Scientist: A loop proline, flanked by a leucine and a phenylalanine, marks the middle of this site on a glyoxalase from Mammaliicoccus.

The target sequence is MYQLKNWDHVQLSAPKGSEDKARYFYCNQLGFKEVEKPESLRGNGGVWFNINQIDLHIGIEEEFEPLKKAHPAINVENLDDLKEHLTNEKIEFKADNRFPDANRIHLLDPFGNRLEFIEKQ

The starting nanobody is EVQLVESGGGLVQTGDSLRLSCAASGSIPRNRIDAWFRQAPGKQRELVARVYILGLLQYADFAKVRFTISRDTAKQTVYLQMSSLRPEDTAVYYCAVEDIFGDYWGQGTQVTVSS

Colleague: That is the target's Pro110, with Leu108 and Phe111 nearby. Numbering runs sequentially along each chain, with no antibody scheme, and every edit is in the binder. All structures and outcomes here come from computation, not experiment. Each mutant is compared with the reference, the best design so far.

Scientist: Is Leu54Tyr/Asp103Gln a gain-of-affinity mutant?

Colleague: No, predicted affinity falls sharply. Leu54 in CDR2 rests against the target's Lys21 and Pro110, while Asp103 in CDR3 forms a salt bridge with the target's Lys68. The mutant cannot be placed reliably. Added bulk or lost charge could be responsible.

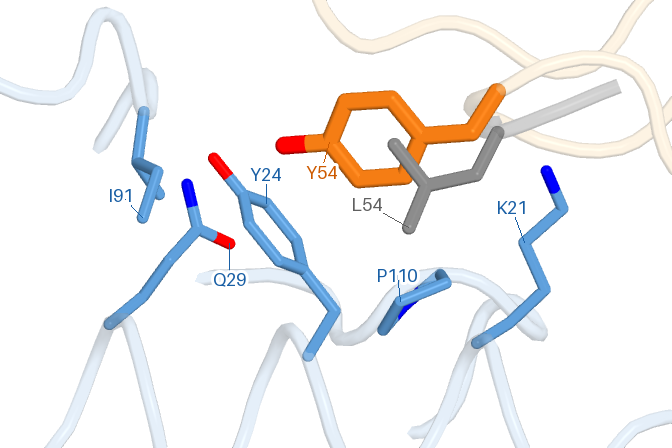
Leu54Tyr near target Lys21, Tyr24 and Pro110, with the old side chain gray, the new one orange and target residues blue. These views use one predicted model apiece and draw its polar contacts as dashes; the text goes by what most predictions agree on, which may be fewer bonds.

Scientist: Is the Ile100Thr version a better binder than the reference?

Colleague: No, it is predicted to be far poorer. Ile100 in CDR3 lies across the target's strand residues His106, Leu107 and Leu108. No dependable binding mode emerges with threonine, which is probably too small and polar to cover that patch.

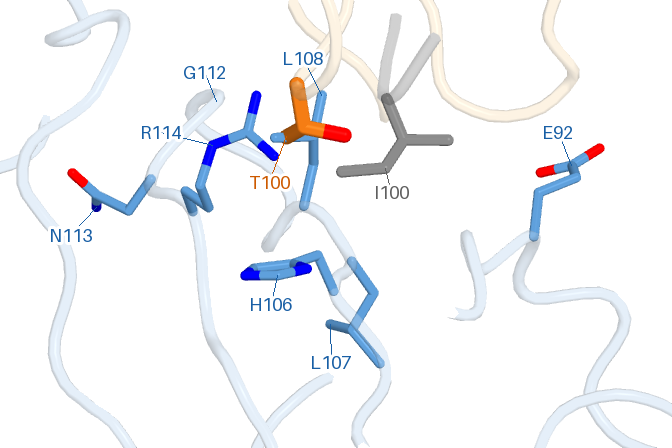
Ile100Thr, laid onto the earlier design's pose, beside target His106, Leu107 and Leu108.

Scientist: Is binding preserved, improved or reduced following Gln58Ile?

Colleague: Greatly reduced in the prediction. Gln58 in CDR2 hydrogen-bonds to the backbone of the target's Phe64. An isoleucine side chain cannot do that, which may be why the mutant has no convincing placement.

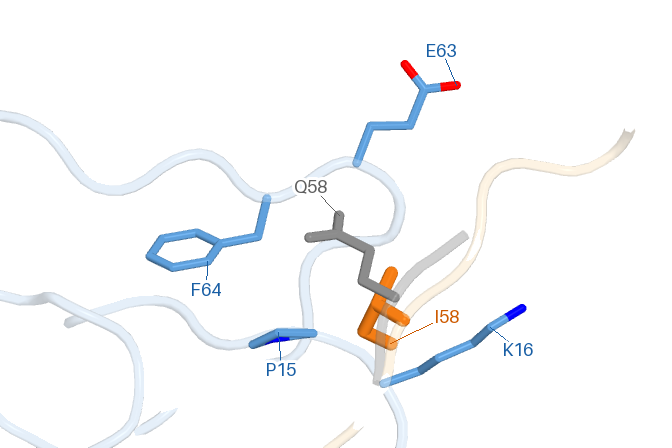
Gln58Ile near target Pro15, Glu63 and Phe64.

Scientist: Would Pro29Ala disrupt binding?

Colleague: No, it enhances predicted binding and becomes the reference. Either residue at this CDR1 position touches the target's Glu92, and the binder's Arg30 actually loses its packing against the target's Lys90. The contacts don't explain the gain, though removing proline's ring might let the loop relax.

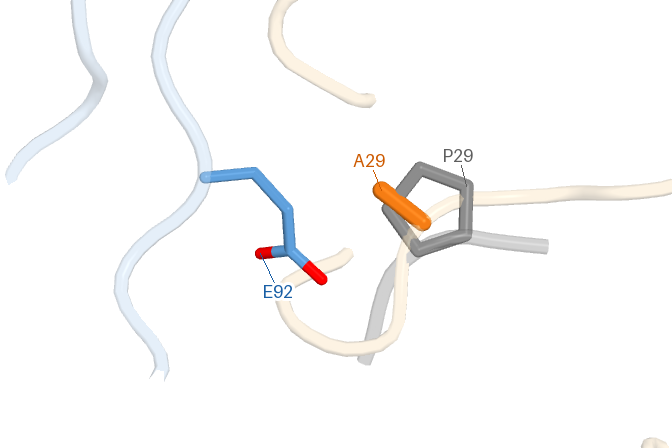
Pro29Ala beside target Glu92.

Scientist: Does Ala29Leu/Leu54Arg damage the interface?

Colleague: Yes, predicted binding suffers badly. Leu29 still touches the target's Glu92. Arg54, however, lies against the target's Tyr24, giving up leucine's packing with Lys21 and Pro110 and its backbone hydrogen bond to Lys21. A positive charge may be unwelcome near that lysine, but the two edits aren't separated.

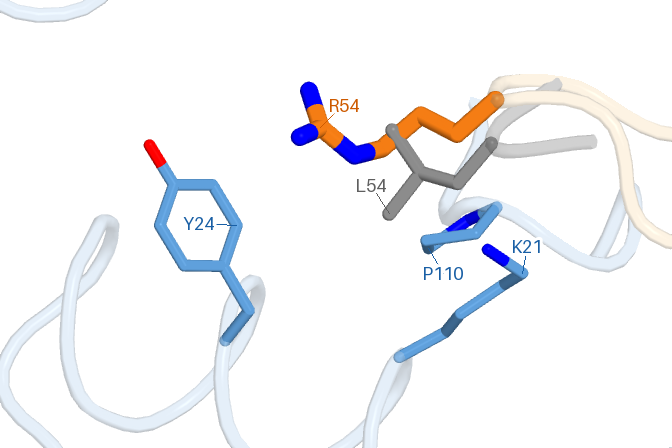
Leu54Arg near target Lys21, Tyr24 and Pro110.

Scientist: Does Leu54Asp/Leu56Asp bring a gain in affinity?

Colleague: No, it greatly reduces predicted affinity. Both CDR2 aspartates form salt bridges with the target's Lys21, and Asp54 keeps the old contacts. But Leu56's packing against the target's Pro15, Gly17, Ser18 and Lys21 disappears. Salt bridges probably cannot repay the lost nonpolar cover and the cost of stripping water from two neighbouring charges.

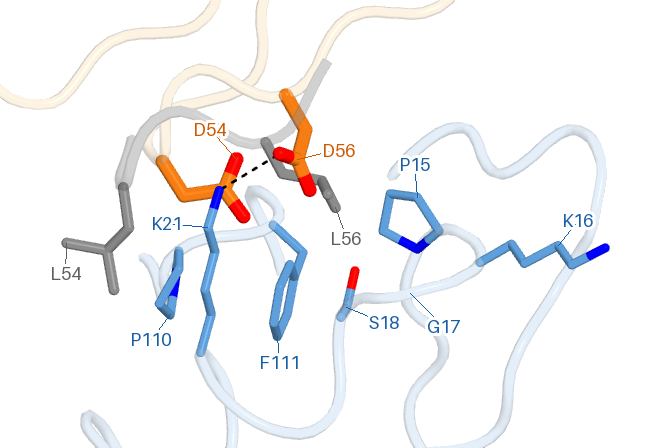
Leu54Asp/Leu56Asp around target Pro15, Ser18, Lys21 and Pro110.

Scientist: Does Glu98Arg/Phe101Ile make a better binder than the reference?

Colleague: No, they're predicted to be on par, so the reference stays. In CDR3, both Glu98 and Asp103 lose their salt bridges to the target's Lys68. Arg98 instead hydrogen-bonds to the backbone of the target's Leu67 and Gly112 and touches Leu108, though it sits close to the like-charged Arg114. Ile101 meets the target's Lys94, as phenylalanine does. Gains and losses may cancel.

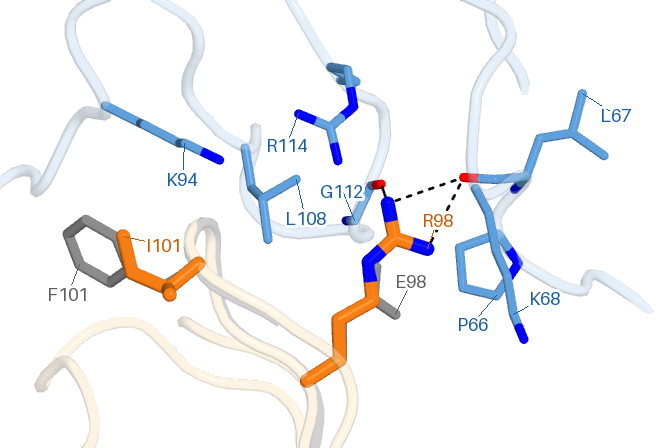
Glu98Arg/Phe101Ile among target Leu67, Lys68, Lys94, Leu108 and Arg114.

Scientist: Following Ala29Pro/Glu98Ile, is binding preserved, improved or reduced?

Colleague: Preserved, by prediction, and neither edit is kept. The restored proline touches the target's Glu92, as alanine does. Ile98 gives up the salt bridge to the target's Lys68 and only grazes Pro66 and Leu108. That bridge again looks dispensable, although the edits could mask each other.

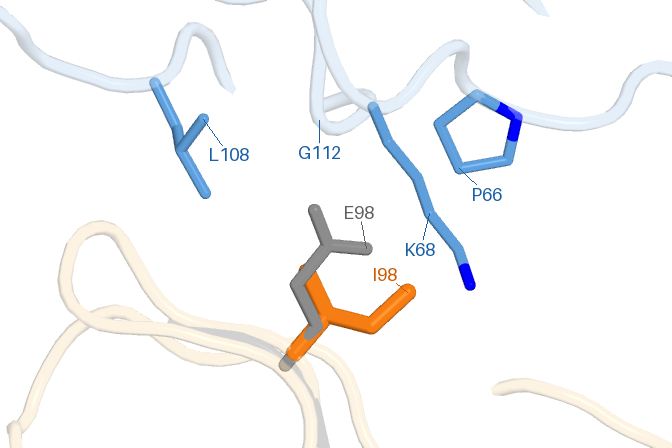
Glu98Ile near target Pro66, Lys68 and Leu108.

Scientist: Would Tyr52Phe/Leu56Val disrupt binding to the target?

Colleague: No, computed binding improves, and both edits join Ala29 in the reference. Phe52 in CDR2 keeps tyrosine's contacts with the target's Pro15, Phe64 and Phe111, a nonpolar cluster that may suit a ring without a hydroxyl. The smaller Val56 keeps the target's Pro15 and Lys21 but leaves Gly17 and Ser18. Neither residue gains a contact, and neither can be credited alone.

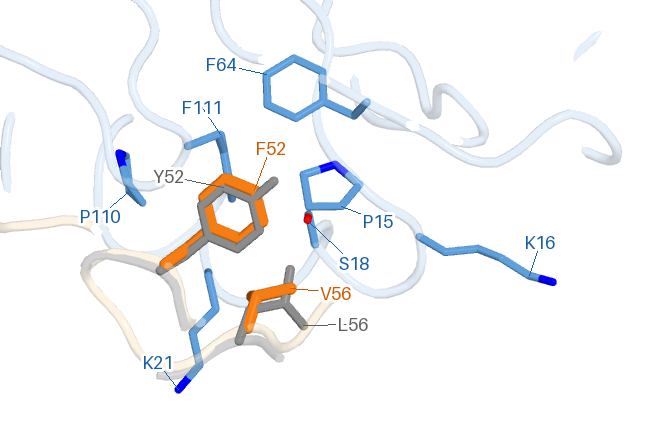
Tyr52Phe/Leu56Val beside target Pro15, Lys21, Phe64 and Phe111.

Scientist: Can you tell me whether Asn31Gln damages the interface?

Colleague: Predicted binding holds at about the same level, so asparagine stays. Asn31 in CDR1 hydrogen-bonds to the target's Glu92 and the backbone of Lys90. The longer glutamine drops the Lys90 bond, touches the target's Ile91 and bonds with Glu92's backbone. The binder's Arg50 also loses a hydrogen bond to the target's Phe64 backbone. Either amide seems acceptable.

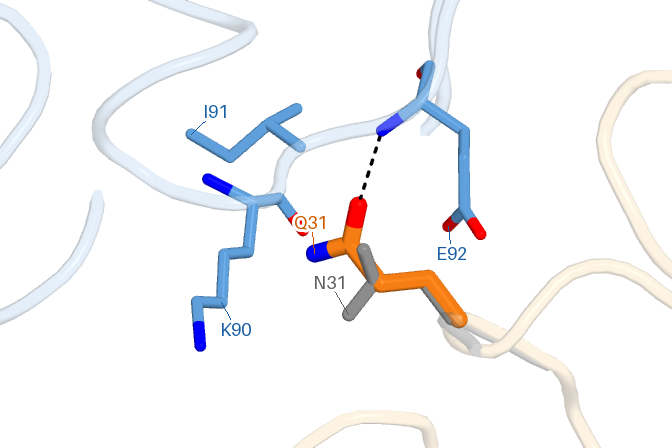
Asn31Gln alongside target Lys90, Ile91 and Glu92.

Scientist: Is Asn31Glu/Leu54Tyr a gain-of-affinity pair?

Colleague: No, modelled affinity drops steeply. Glu31 makes much the same contacts as glutamine, but brings a negative charge close to the target's Glu92. Tyr54 keeps leucine's contacts and reaches the target's Tyr24, Phe25 and Gln29, hydrogen-bonding to the last. Repulsion is a plausible cause, yet both mutants carrying Tyr54 fare badly, so its extra contacts don't clear it.

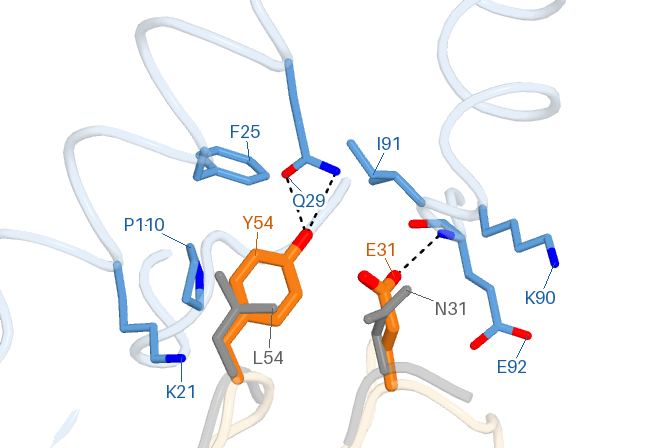
Asn31Glu/Leu54Tyr near target Lys21, Phe25, Gln29, Glu92 and Pro110.

Scientist: Is the Glu98Tyr/Asp99Thr version better than the reference?

Colleague: Yes, it's the better binder in the prediction and becomes the reference. Tyr98 trades the salt bridge for packing against the target's Lys68 and Leu108, and a ring can suit both lysine's hydrocarbon stem and leucine. Thr99, also in CDR3, only brushes the target's Leu108, like the aspartate. The binder's Phe101 gains the target's Phe93, while Asn31 rearranges its hydrogen bonds. Better packing, removal of two negative charges, or both may help.

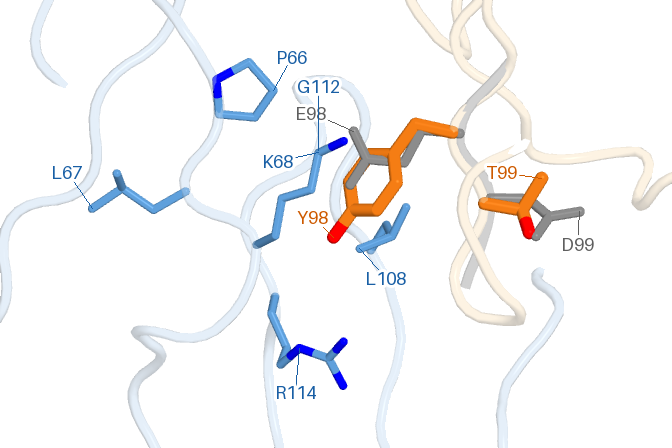
Glu98Tyr/Asp99Thr near target Lys68, Leu108 and Arg114.

Scientist: Does Arg50Pro preserve, improve or reduce binding?

Colleague: It severely reduces predicted binding. Arg50 in CDR2 forms a salt bridge with the target's Glu65 and a hydrogen bond to the backbone of Phe64. Proline offers neither and may distort the binder's backbone. The mutant finds no trustworthy position on the target.

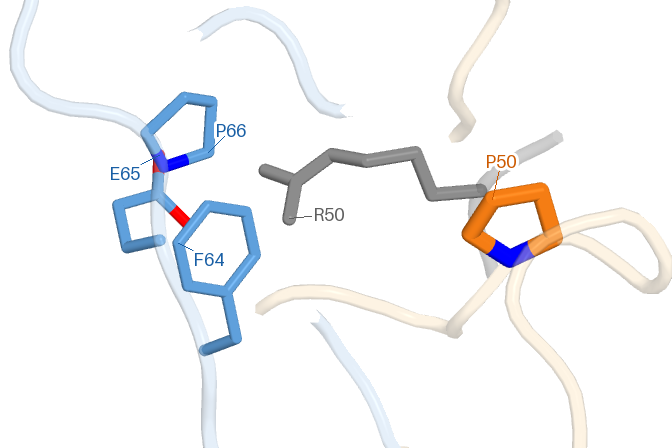
Arg50Pro, laid onto the earlier design's pose, beside target Phe64, Glu65 and Pro66.

Scientist: Would Arg50Gln disrupt binding?

Colleague: Yes, predicted binding is weaker, though less drastically than with proline. The shorter, neutral glutamine hardly reaches the target's Phe64 and Glu65, and the binder's Tyr98 loses its hold on the target's Lys68 and Leu108. Arginine's reach and charge both appear useful.

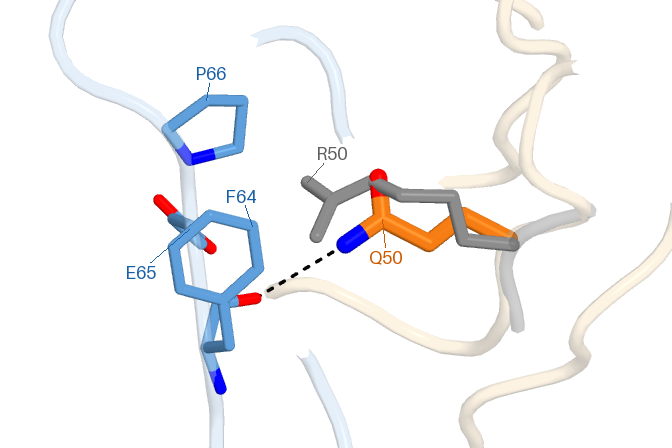
Arg50Gln beside target Phe64, Glu65 and Pro66.

Scientist: Does Tyr98Glu/Ile100Glu harm the interface?

Colleague: Yes, binding is expected to suffer heavily. Glu98 regains its salt bridge to the target's Lys68 but loses tyrosine's packing. Glu100 pairs with the target's Arg114 and still touches His106 and Leu108, but lets go of Phe93 and Leu107. Together with Ile100Thr, this suggests position 100 needs a nonpolar side chain, although the reversal at 98 may contribute.

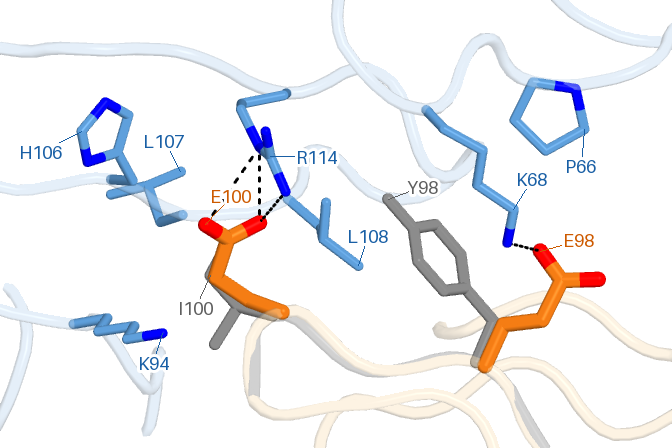
Tyr98Glu/Ile100Glu among target Lys68, His106, Leu107, Leu108 and Arg114.

Scientist: Is there a gain of affinity with Ile33Asn/Arg50His?

Colleague: No, predicted affinity is much lower. At position 33 in CDR1, either residue only skims the target around Phe111 and Gly112. His50 hydrogen-bonds to the target's Glu65, but the salt bridge and the bond to Phe64 are gone. The binder's Ile53 and Tyr98 also lose the target's Leu108. This fits the other replacements of Arg50, though Asn33 may share the blame.

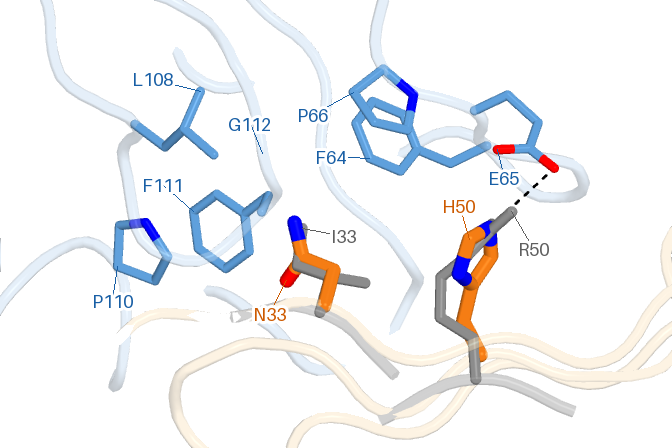
Ile33Asn/Arg50His near target Phe64, Glu65, Phe111 and Gly112.

Scientist: Which design comes out best overall?

Colleague: The one carrying Pro29Ala/Tyr52Phe/Leu56Val/Glu98Tyr/Asp99Thr. It is predicted to bind far better than the starting nanobody, with a confidently modelled interface.

Its sequence is EVQLVESGGGLVQTGDSLRLSCAASGSIARNRIDAWFRQAPGKQRELVARVFILGVLQYADFAKVRFTISRDTAKQTVYLQMSSLRPEDTAVYYCAVYTIFGDYWGQGTQVTVSS

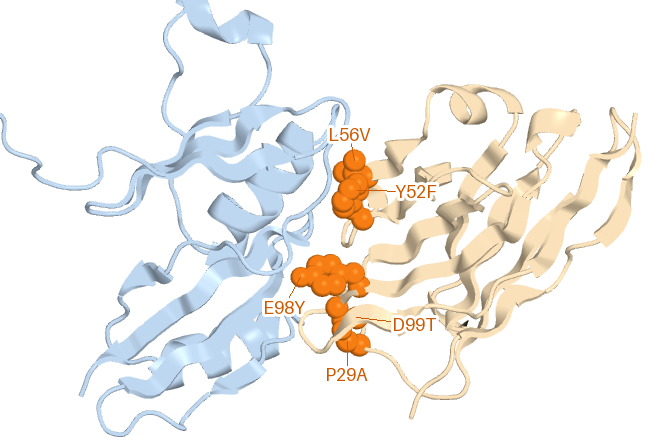
The whole final complex, with the target pale blue, the binder pale orange and side chains that differ from the start as orange spheres.

Scientist: So what does this target want from a binder?

Colleague: The predictions favor nonpolar packing supported by a few polar anchors. The binder's Ile100 covers the target's Phe93 and His106 to Leu108, with Tyr98 and Phe101 alongside. In CDR2, an aromatic ring at 52 meets the target's Pro15, Phe64 and Phe111, while aliphatic side chains at 53, 54 and 56 cover its Pro110 and Lys21.

The favored anchors are the binder's Arg50 for the target's Glu65, and Gln58 for the target's Phe64 backbone. Asp103 keeps its salt bridge to the target's Lys68, though it is never edited alone. Beside the target's Glu92, the predictions favor alanine at 29 and accept either amide at 31.

They argue against replacing Arg50, removing the amide at 58 or making position 100 polar. On the evidence of paired edits, they also disfavor an acid at 31 and charged or bulky residues at 54. Above all, avoid trading nonpolar packing for salt bridges: the mutants that do so are predicted to bind far worse.